Here is our target, the CRISPR-associated endoribonuclease Cas2: MYLIVVYDVDVSRVNSVRKTLRQFLNWIQNSVFEGELAESDFLELKDRLKKITKGEDSIIFFKFKAKYSFEKIIVGKDKSPVDNLI

And here is the nanobody we start from: QVQLVESGGGLVQAGDSLRLSCAASGRTFSIQVMAWFRQAPGKEREFVAAIIWSVGLAYYADSVRGRFTISKDNAKNTVNLRMNSLKSEDTAIYYCAARVSSTVTYIPDPSSFDYWGQGTQVTVSS

Computed backbone of the complex, before any changes:
Amino acid sequence: MYLIVVYDVDVSRVNSVRKTLRQFLNWIQNSVFEGELAESDFLELKDRLKKITKGEDSIIFFKFKAKYSFEKIIVGKDKSPVDNLI
Amino acid sequence: QVQLVESGGGLVQAGDSLRLSCAASGRTFSIQVMAWFRQAPGKEREFVAAIIWSVGLAYYADSVRGRFTISKDNAKNTVNLRMNSLKSEDTAIYYCAARVSSTVTYIPDPSSFDYWGQGTQVTVSS
Repeated sequence: MYLIVVYDVDVSRVNSVRKTLRQFLNWIQNSVFEGELAESDFLELKDRLKKITKGEDSIIFFKFKAKYSFEKIIVGKDKSPVDNLI
Repeated sequence: QVQLVESGGGLVQAGDSLRLSCAASGRTFSIQVMAWFRQAPGKEREFVAAIIWSVGLAYYADSVRGRFTISKDNAKNTVNLRMNSLKSEDTAIYYCAARVSSTVTYIPDPSSFDYWGQGTQVTVSS
């Protein structure tokens, strides 16, 4: 499956969340990671993130079928192209 | 509860541009994703474009990538779809959709979306 992960995490925990996400996914911009994962890796990622976050933190997973083409457009300018994932 | 109202549909010529708008009202602070889907006669509703609300990140179906642009206006809780270089195959009813309160969402899947507008007709003639 293909994932986009968006997080809003307290500054005291953000480095741990980013380090965990880096083990599974690729950074594309502030508070956003992306990549392809098997279901078992997705479940492991969710479990590890639950262990290092608190109820005030937000982590949201947007799932896509593999091989969806993306053209990332933030209003105005393309900040981080996703050319290898399309 | 969220209500969605599309506008901006109409009849245009191939090669023309058109701008659709979707106004959201109600409990709009809970919106995580807004998307456009379309349905041509006799076909399944298909994904067109989506925007992740908190970060403004946009995604497009291959058939519209490079021609359509989705954008948002936070102050008005409005999503726009600018459609350039329109083709006859773009003829459809265009639907606005919203996803609220979820930790996991399948974006291209219509069943992932909680709220839908009534649709606006776009007709592209040659």

The site is a largely hydrophobic face of the target's beta sheet, including I4, V6, V32, F62 and F64, together with the stretch that runs on to I73. The nanobody's CDR3 lies along target F61 to K63, paired with that strand through backbone hydrogen bonds. CDR2 covers the sheet face, CDR1 meets target I60 and F62, and nearby framework residues reach target S69 and E71.

All the structures and binding outcomes we discuss are computed, not measured. Residues are numbered sequentially along each chain, with no antibody numbering scheme. Each trial is made from, and compared with, the best design so far, which we call the parent sequence.

Trial 1 makes two mutations in the nanobody, A58E and T105I, and computed binding stays about level. In the parent sequence, A58 of CDR2 rests against target I73, while T105 of CDR3 pairs its backbone with target F61 and K63 and touches F62. The variant cannot be placed reliably on the target, so we cannot say what either new side chain does. Neither mutation is kept.

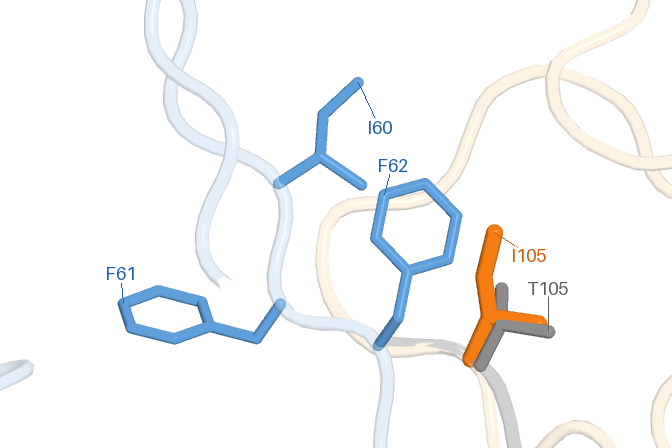
T105I near target I60, F61 and F62, with the old side chain in gray, the new one in orange and target residues in blue. Dashes in these pictures mark polar contacts in a single prediction; the discussion ignores those that don't recur across predictions.

Trial 2 is Y106D, in CDR3, and it is predicted to be tolerated, with no real gain. The tyrosine lies against target K63 and F64, whereas the aspartate only grazes K63. Elsewhere, binder L57 picks up a contact with target I4. The ring therefore seems dispensable, and the parent sequence stays as it is.

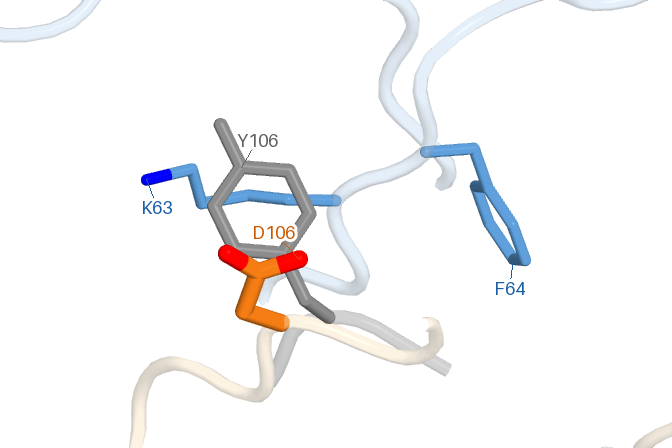
Y106D beside target K63 and F64.

In trial 3 we have V55I with F113Y, and computed binding goes up. Position 55, in CDR2, contacts target V6 and V32 both before and after, and binder L57 again gains target I4. Position 113, in CDR3, makes no lasting contact with either side chain. Isoleucine's extra carbon may fill the hydrophobic patch better, though this trial cannot separate the two mutations. Both enter the parent sequence.

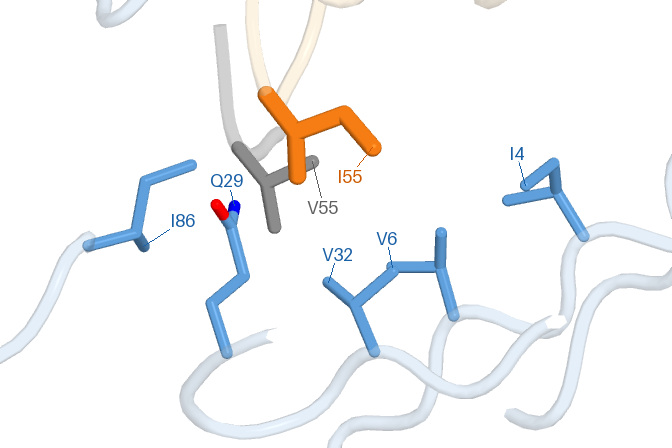
V55I among target I4, V6, Q29 and V32.

Trial 4 takes T105I by itself, and it is predicted to be advantageous. In the current parent sequence, the threonine makes its backbone hydrogen bonds to target F61 and K63 but no longer leans on F62. Isoleucine keeps those bonds and restores contact with the ring, plausibly because a wholly nonpolar, beta-branched side chain suits both a strand and an aromatic neighbor. The flat result in trial 1 could reflect A58E or the different background. We carry I105 forward.

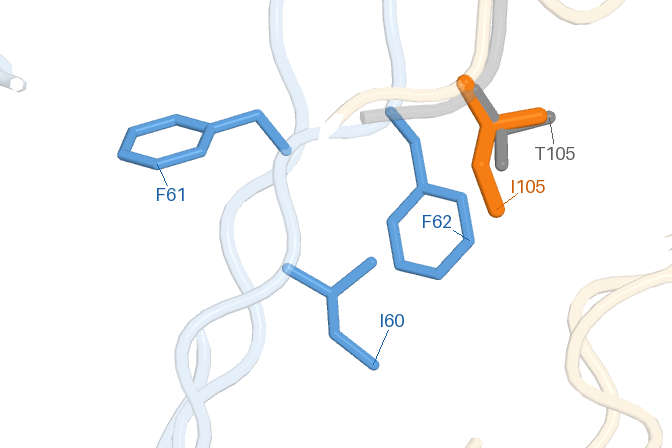
T105I alongside the target strand at I60, F61 and F62.

With I105F, trial 5, computed binding goes down sharply. The isoleucine sits against target F62, and for the phenylalanine variant there is no trustworthy bound structure. Setting one ring beside another can be favorable, but with the backbone held against the target strand, there may be no room here. I105 stays.

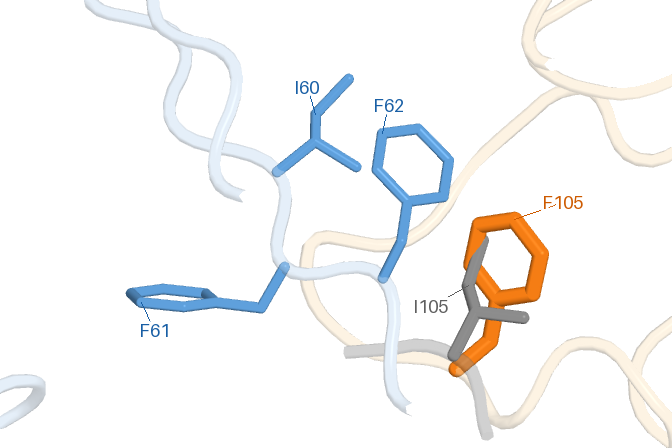
I105F with target I60, F61 and F62.

Trial 6 combines I55M and I105W, a pair predicted to be severely damaging. It replaces the isoleucine on target V6 and V32 with a longer, flexible chain, and the one on target F62 with a bulky indole. The new contacts are uncertain. Crowding at 105 would agree with trial 5, but the methionine's share is unknown, and we keep neither.

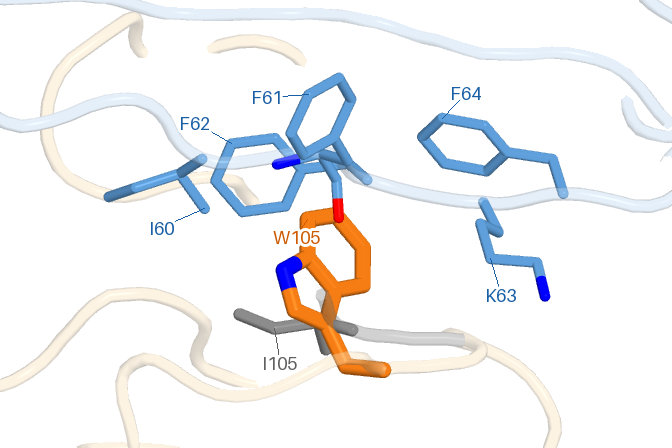
I105W, laid onto the parent sequence's pose, beside target I60 through F64.

Trial 7 brings I55F and V104L, and computed binding falls a long way. In the parent sequence, I55 meets target V6 and V32, and V104 of CDR3 nestles among target F42, K46, F61 and K63, between a helix and the strand. The variant has no dependable placement. Both mutations stay hydrophobic, so size or shape is the likelier problem, at either position or both. The pair is dropped.

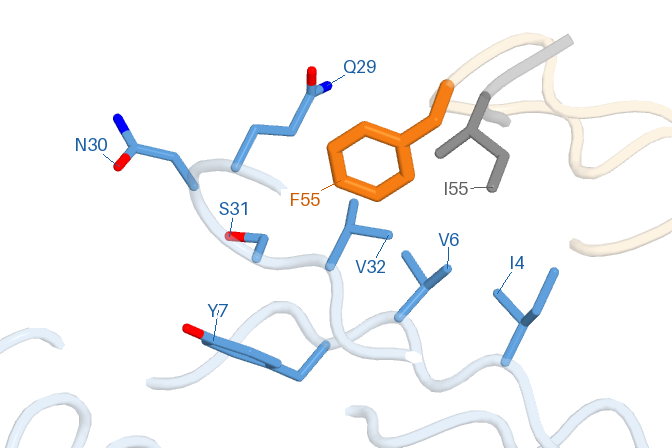
I55F near target I4, V6, Q29 and V32.

Trial 8, I52K with Y59H, is predicted to do heavy damage. These are CDR2 positions, with I52 touching target F62 and Y59 lying across target F64, S69 and F70. We have no reliable view of the variant's contacts. A charge on a hydrophobic face could be costly, as could a smaller, more polar ring, and we cannot tell which matters more. The parent sequence stands.

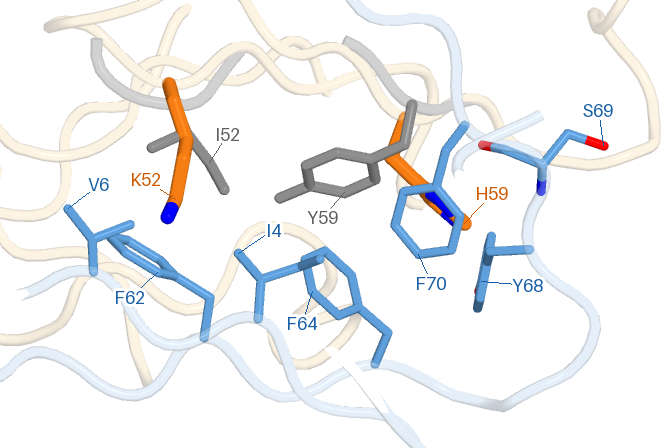
I52K and Y59H, laid onto the parent sequence's pose, near target I4, V6, F62, F64, S69 and F70.

Trial 9 is the single mutation V104Y, and computed binding drops steeply. The valine fits between target F42 and F61 and the lysines K46 and K63, while the tyrosine variant yields no convincing complex. This time the loss belongs to position 104, and a reasonable inference is that the niche is too small for the ring. We keep the valine.

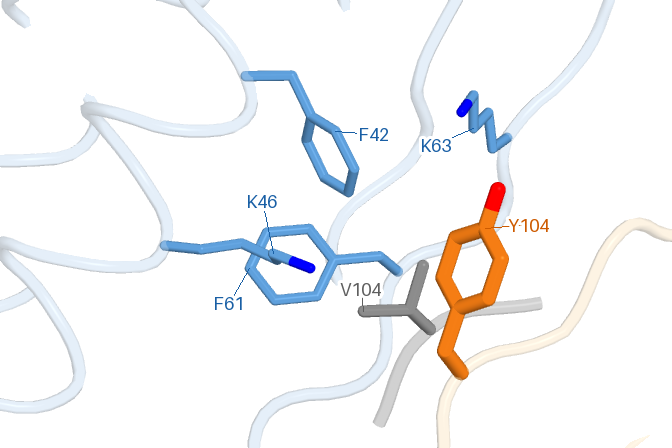
V104Y among target F42, K46, F61 and K63.

For trial 10, L57M and I105W, the prediction is a large loss of binding. L57 of CDR2 contacts target I4 and F70, I105 contacts target F62, and where their replacements sit is unresolved. Both variants with tryptophan at 105 fare badly, so we learn little about methionine at 57. Neither mutation goes forward.

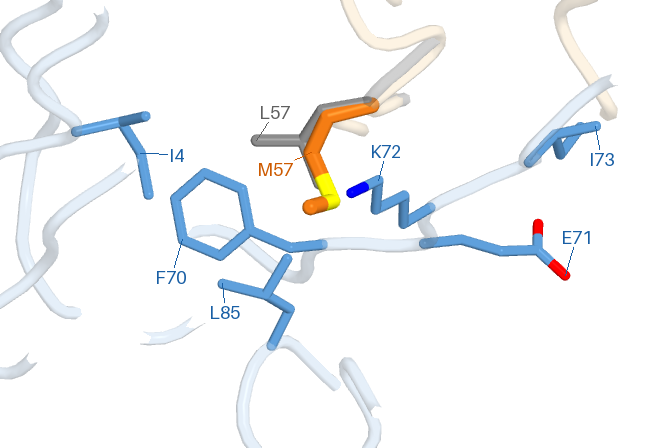
L57M, laid onto the parent sequence's pose, near target I4 and F70 through I73.

Trial 11 puts S102W and V104W into CDR3, and computed binding goes far down. S102 only brushes target I60, while V104 occupies the niche by target F42 and F61. The variant's position is uncertain. If tyrosine is too large at 104, tryptophan should be too, although S102W may add a cost of its own. We discard both.

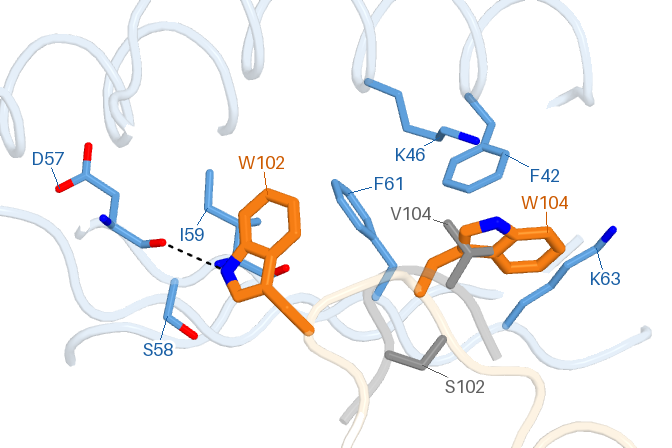
S102W and V104W near target F42, K46, I59, F61 and K63.

Trial 12, L57P, is predicted to be very damaging. The leucine that bridges target I4 and F70 is gone, and no credible bound arrangement emerges. Proline has less reach, lacks a backbone NH and restricts the chain, so the cause could be lost packing, a distorted CDR2 or both. L57 remains.

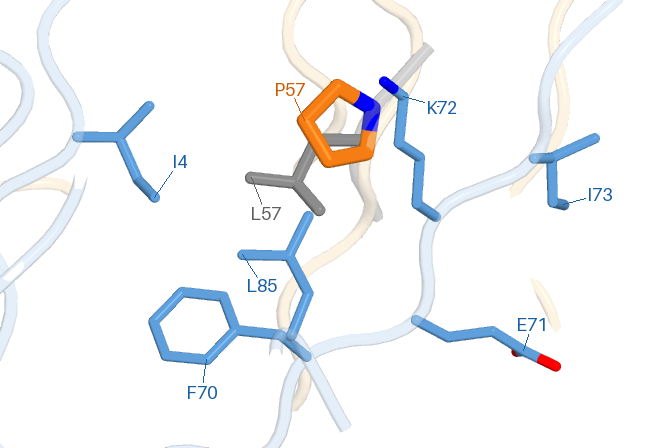
L57P, laid onto the parent sequence's pose, beside target I4 and F70 through I73.

In trial 13, V104L and Y106L together send computed binding down by a wide margin. The parent sequence has V104 in its niche and Y106 along target K63, F64 and K65, and the leucines cannot be located with confidence. Since position 106 tolerates aspartate in trial 2, and V104L also appears in trial 7, suspicion falls on 104, though leucine there is never tested alone. Both are set aside.

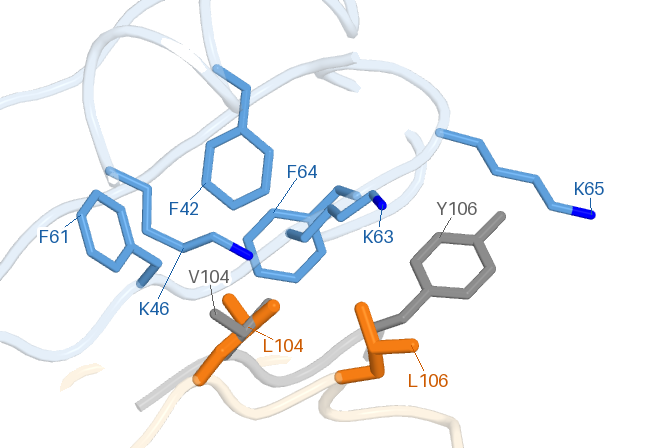
V104L and Y106L with target F42, K46, F61 and K63 through K65.

Trial 14 is the reversion I55V, and computed binding goes down. Both side chains touch target V6 and V32, so the contacts alone do not explain the difference, though isoleucine may fill the space more fully. Because Y113 is still present, this trial isolates position 55 and supports a real contribution from V55I in trial 3. We hold on to I55.

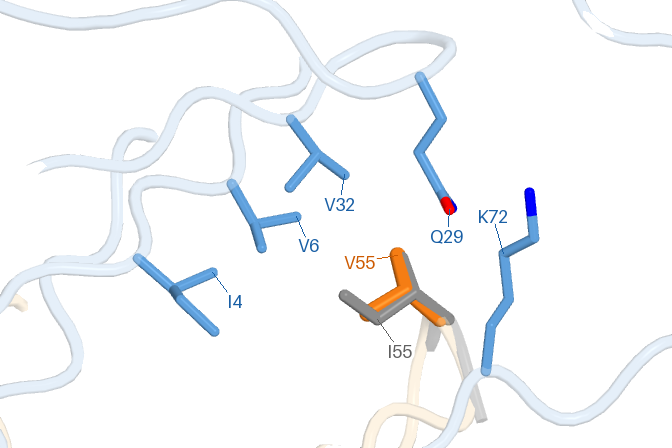
I55V near target I4, V6, Q29 and V32.

Trial 15 pairs Y106D with I107V, and computed binding goes up substantially. The aspartate gives up the tyrosine's contacts with target K63, F64 and K65, apart from a light touch on K63. Valine at 107 keeps the isoleucine's contacts with target F62 and F64 and its backbone hydrogen bond to K63. Meanwhile, binder I52 and P108 both gain contact with target F64.

Perhaps the smaller side chains let the loops settle closer around that ring, and a negative charge may suit the nearby target lysines. But Y106D alone is neutral in an earlier background, and I107V is never tried alone, so the credit goes to the pair. Both join the parent sequence.

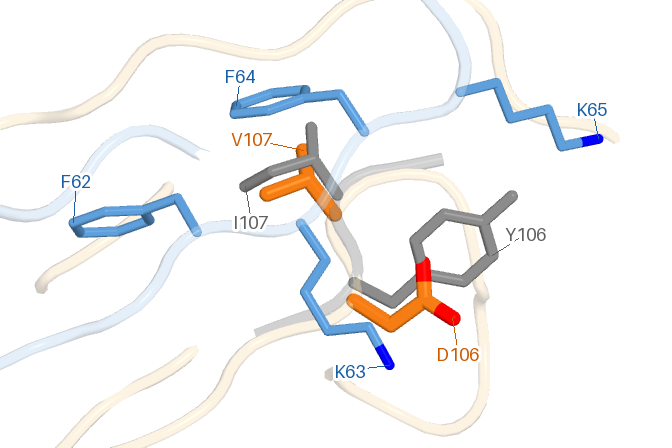
Y106D and I107V along target F62, K63, F64 and K65.

Trial 16 makes V33Y, in CDR1, and it is predicted to be strongly damaging. The valine touches target F62, which binder I105 and V107 also contact. The variant gives no reliable structure of the complex, but a tyrosine could well overcrowd that cluster. V33 stays.

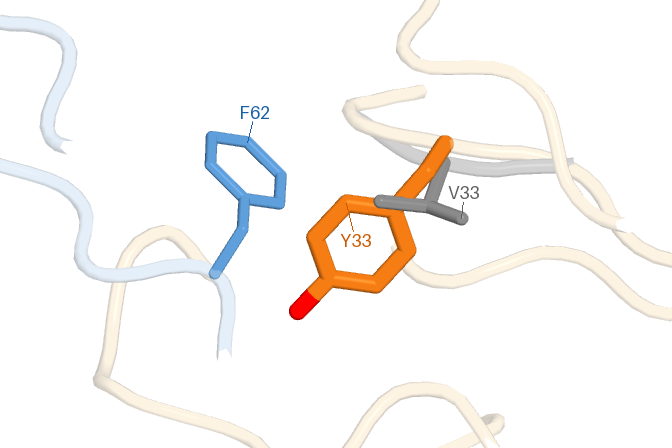
V33Y, laid onto the parent sequence's pose, next to target F62.

The best design overall is therefore the one from trial 15, carrying V55I, T105I, Y106D, I107V and F113Y. Its computed binding is far above that of the starting nanobody, and its interface is predicted with confidence.

Here is its sequence: QVQLVESGGGLVQAGDSLRLSCAASGRTFSIQVMAWFRQAPGKEREFVAAIIWSIGLAYYADSVRGRFTISKDNAKNTVNLRMNSLKSEDTAIYYCAARVSSTVIDVPDPSSYDYWGQGTQVTVSS

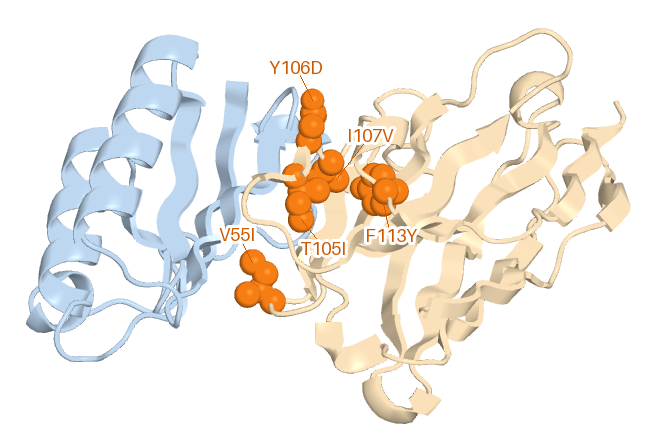
The whole final complex, with the target in pale blue, the binder in pale orange and the side chains that differ from the start as orange spheres.

So what does this target want from a binder? The predictions favor a CDR3 that pairs its backbone with target F61 and K63, through binder T103, I105 and V107, and presents compact, beta-branched side chains. That means valine at 104 for the niche by target F42 and F61, isoleucine at 105 against target F62, and valine at 107 against target F62 and F64, accompanied by aspartate at 106.

Across the sheet face, they favor aliphatic residues of modest size: V33 and I52 on target F62, isoleucine over valine at 55 on target V6 and V32, and L57 on target I4 and F70. At the edge of the modelled interface, binder Y59 covers target F64 and F70 and hydrogen bonds to the backbone of K65 and A66, while binder A58, Y60 and D62 add hydrogen bonds around target S69 and E71.

The predictions argue against aromatic rings at 33, 104 and 105, and against proline at 57. Leucine at 104, methionine or phenylalanine at 55, methionine at 57, tryptophan at 102, lysine at 52 and histidine at 59 are also suspect, though each is seen only within a damaging pair. On this hydrophobic surface, the predicted gains come from small adjustments in fit around a preserved backbone pairing.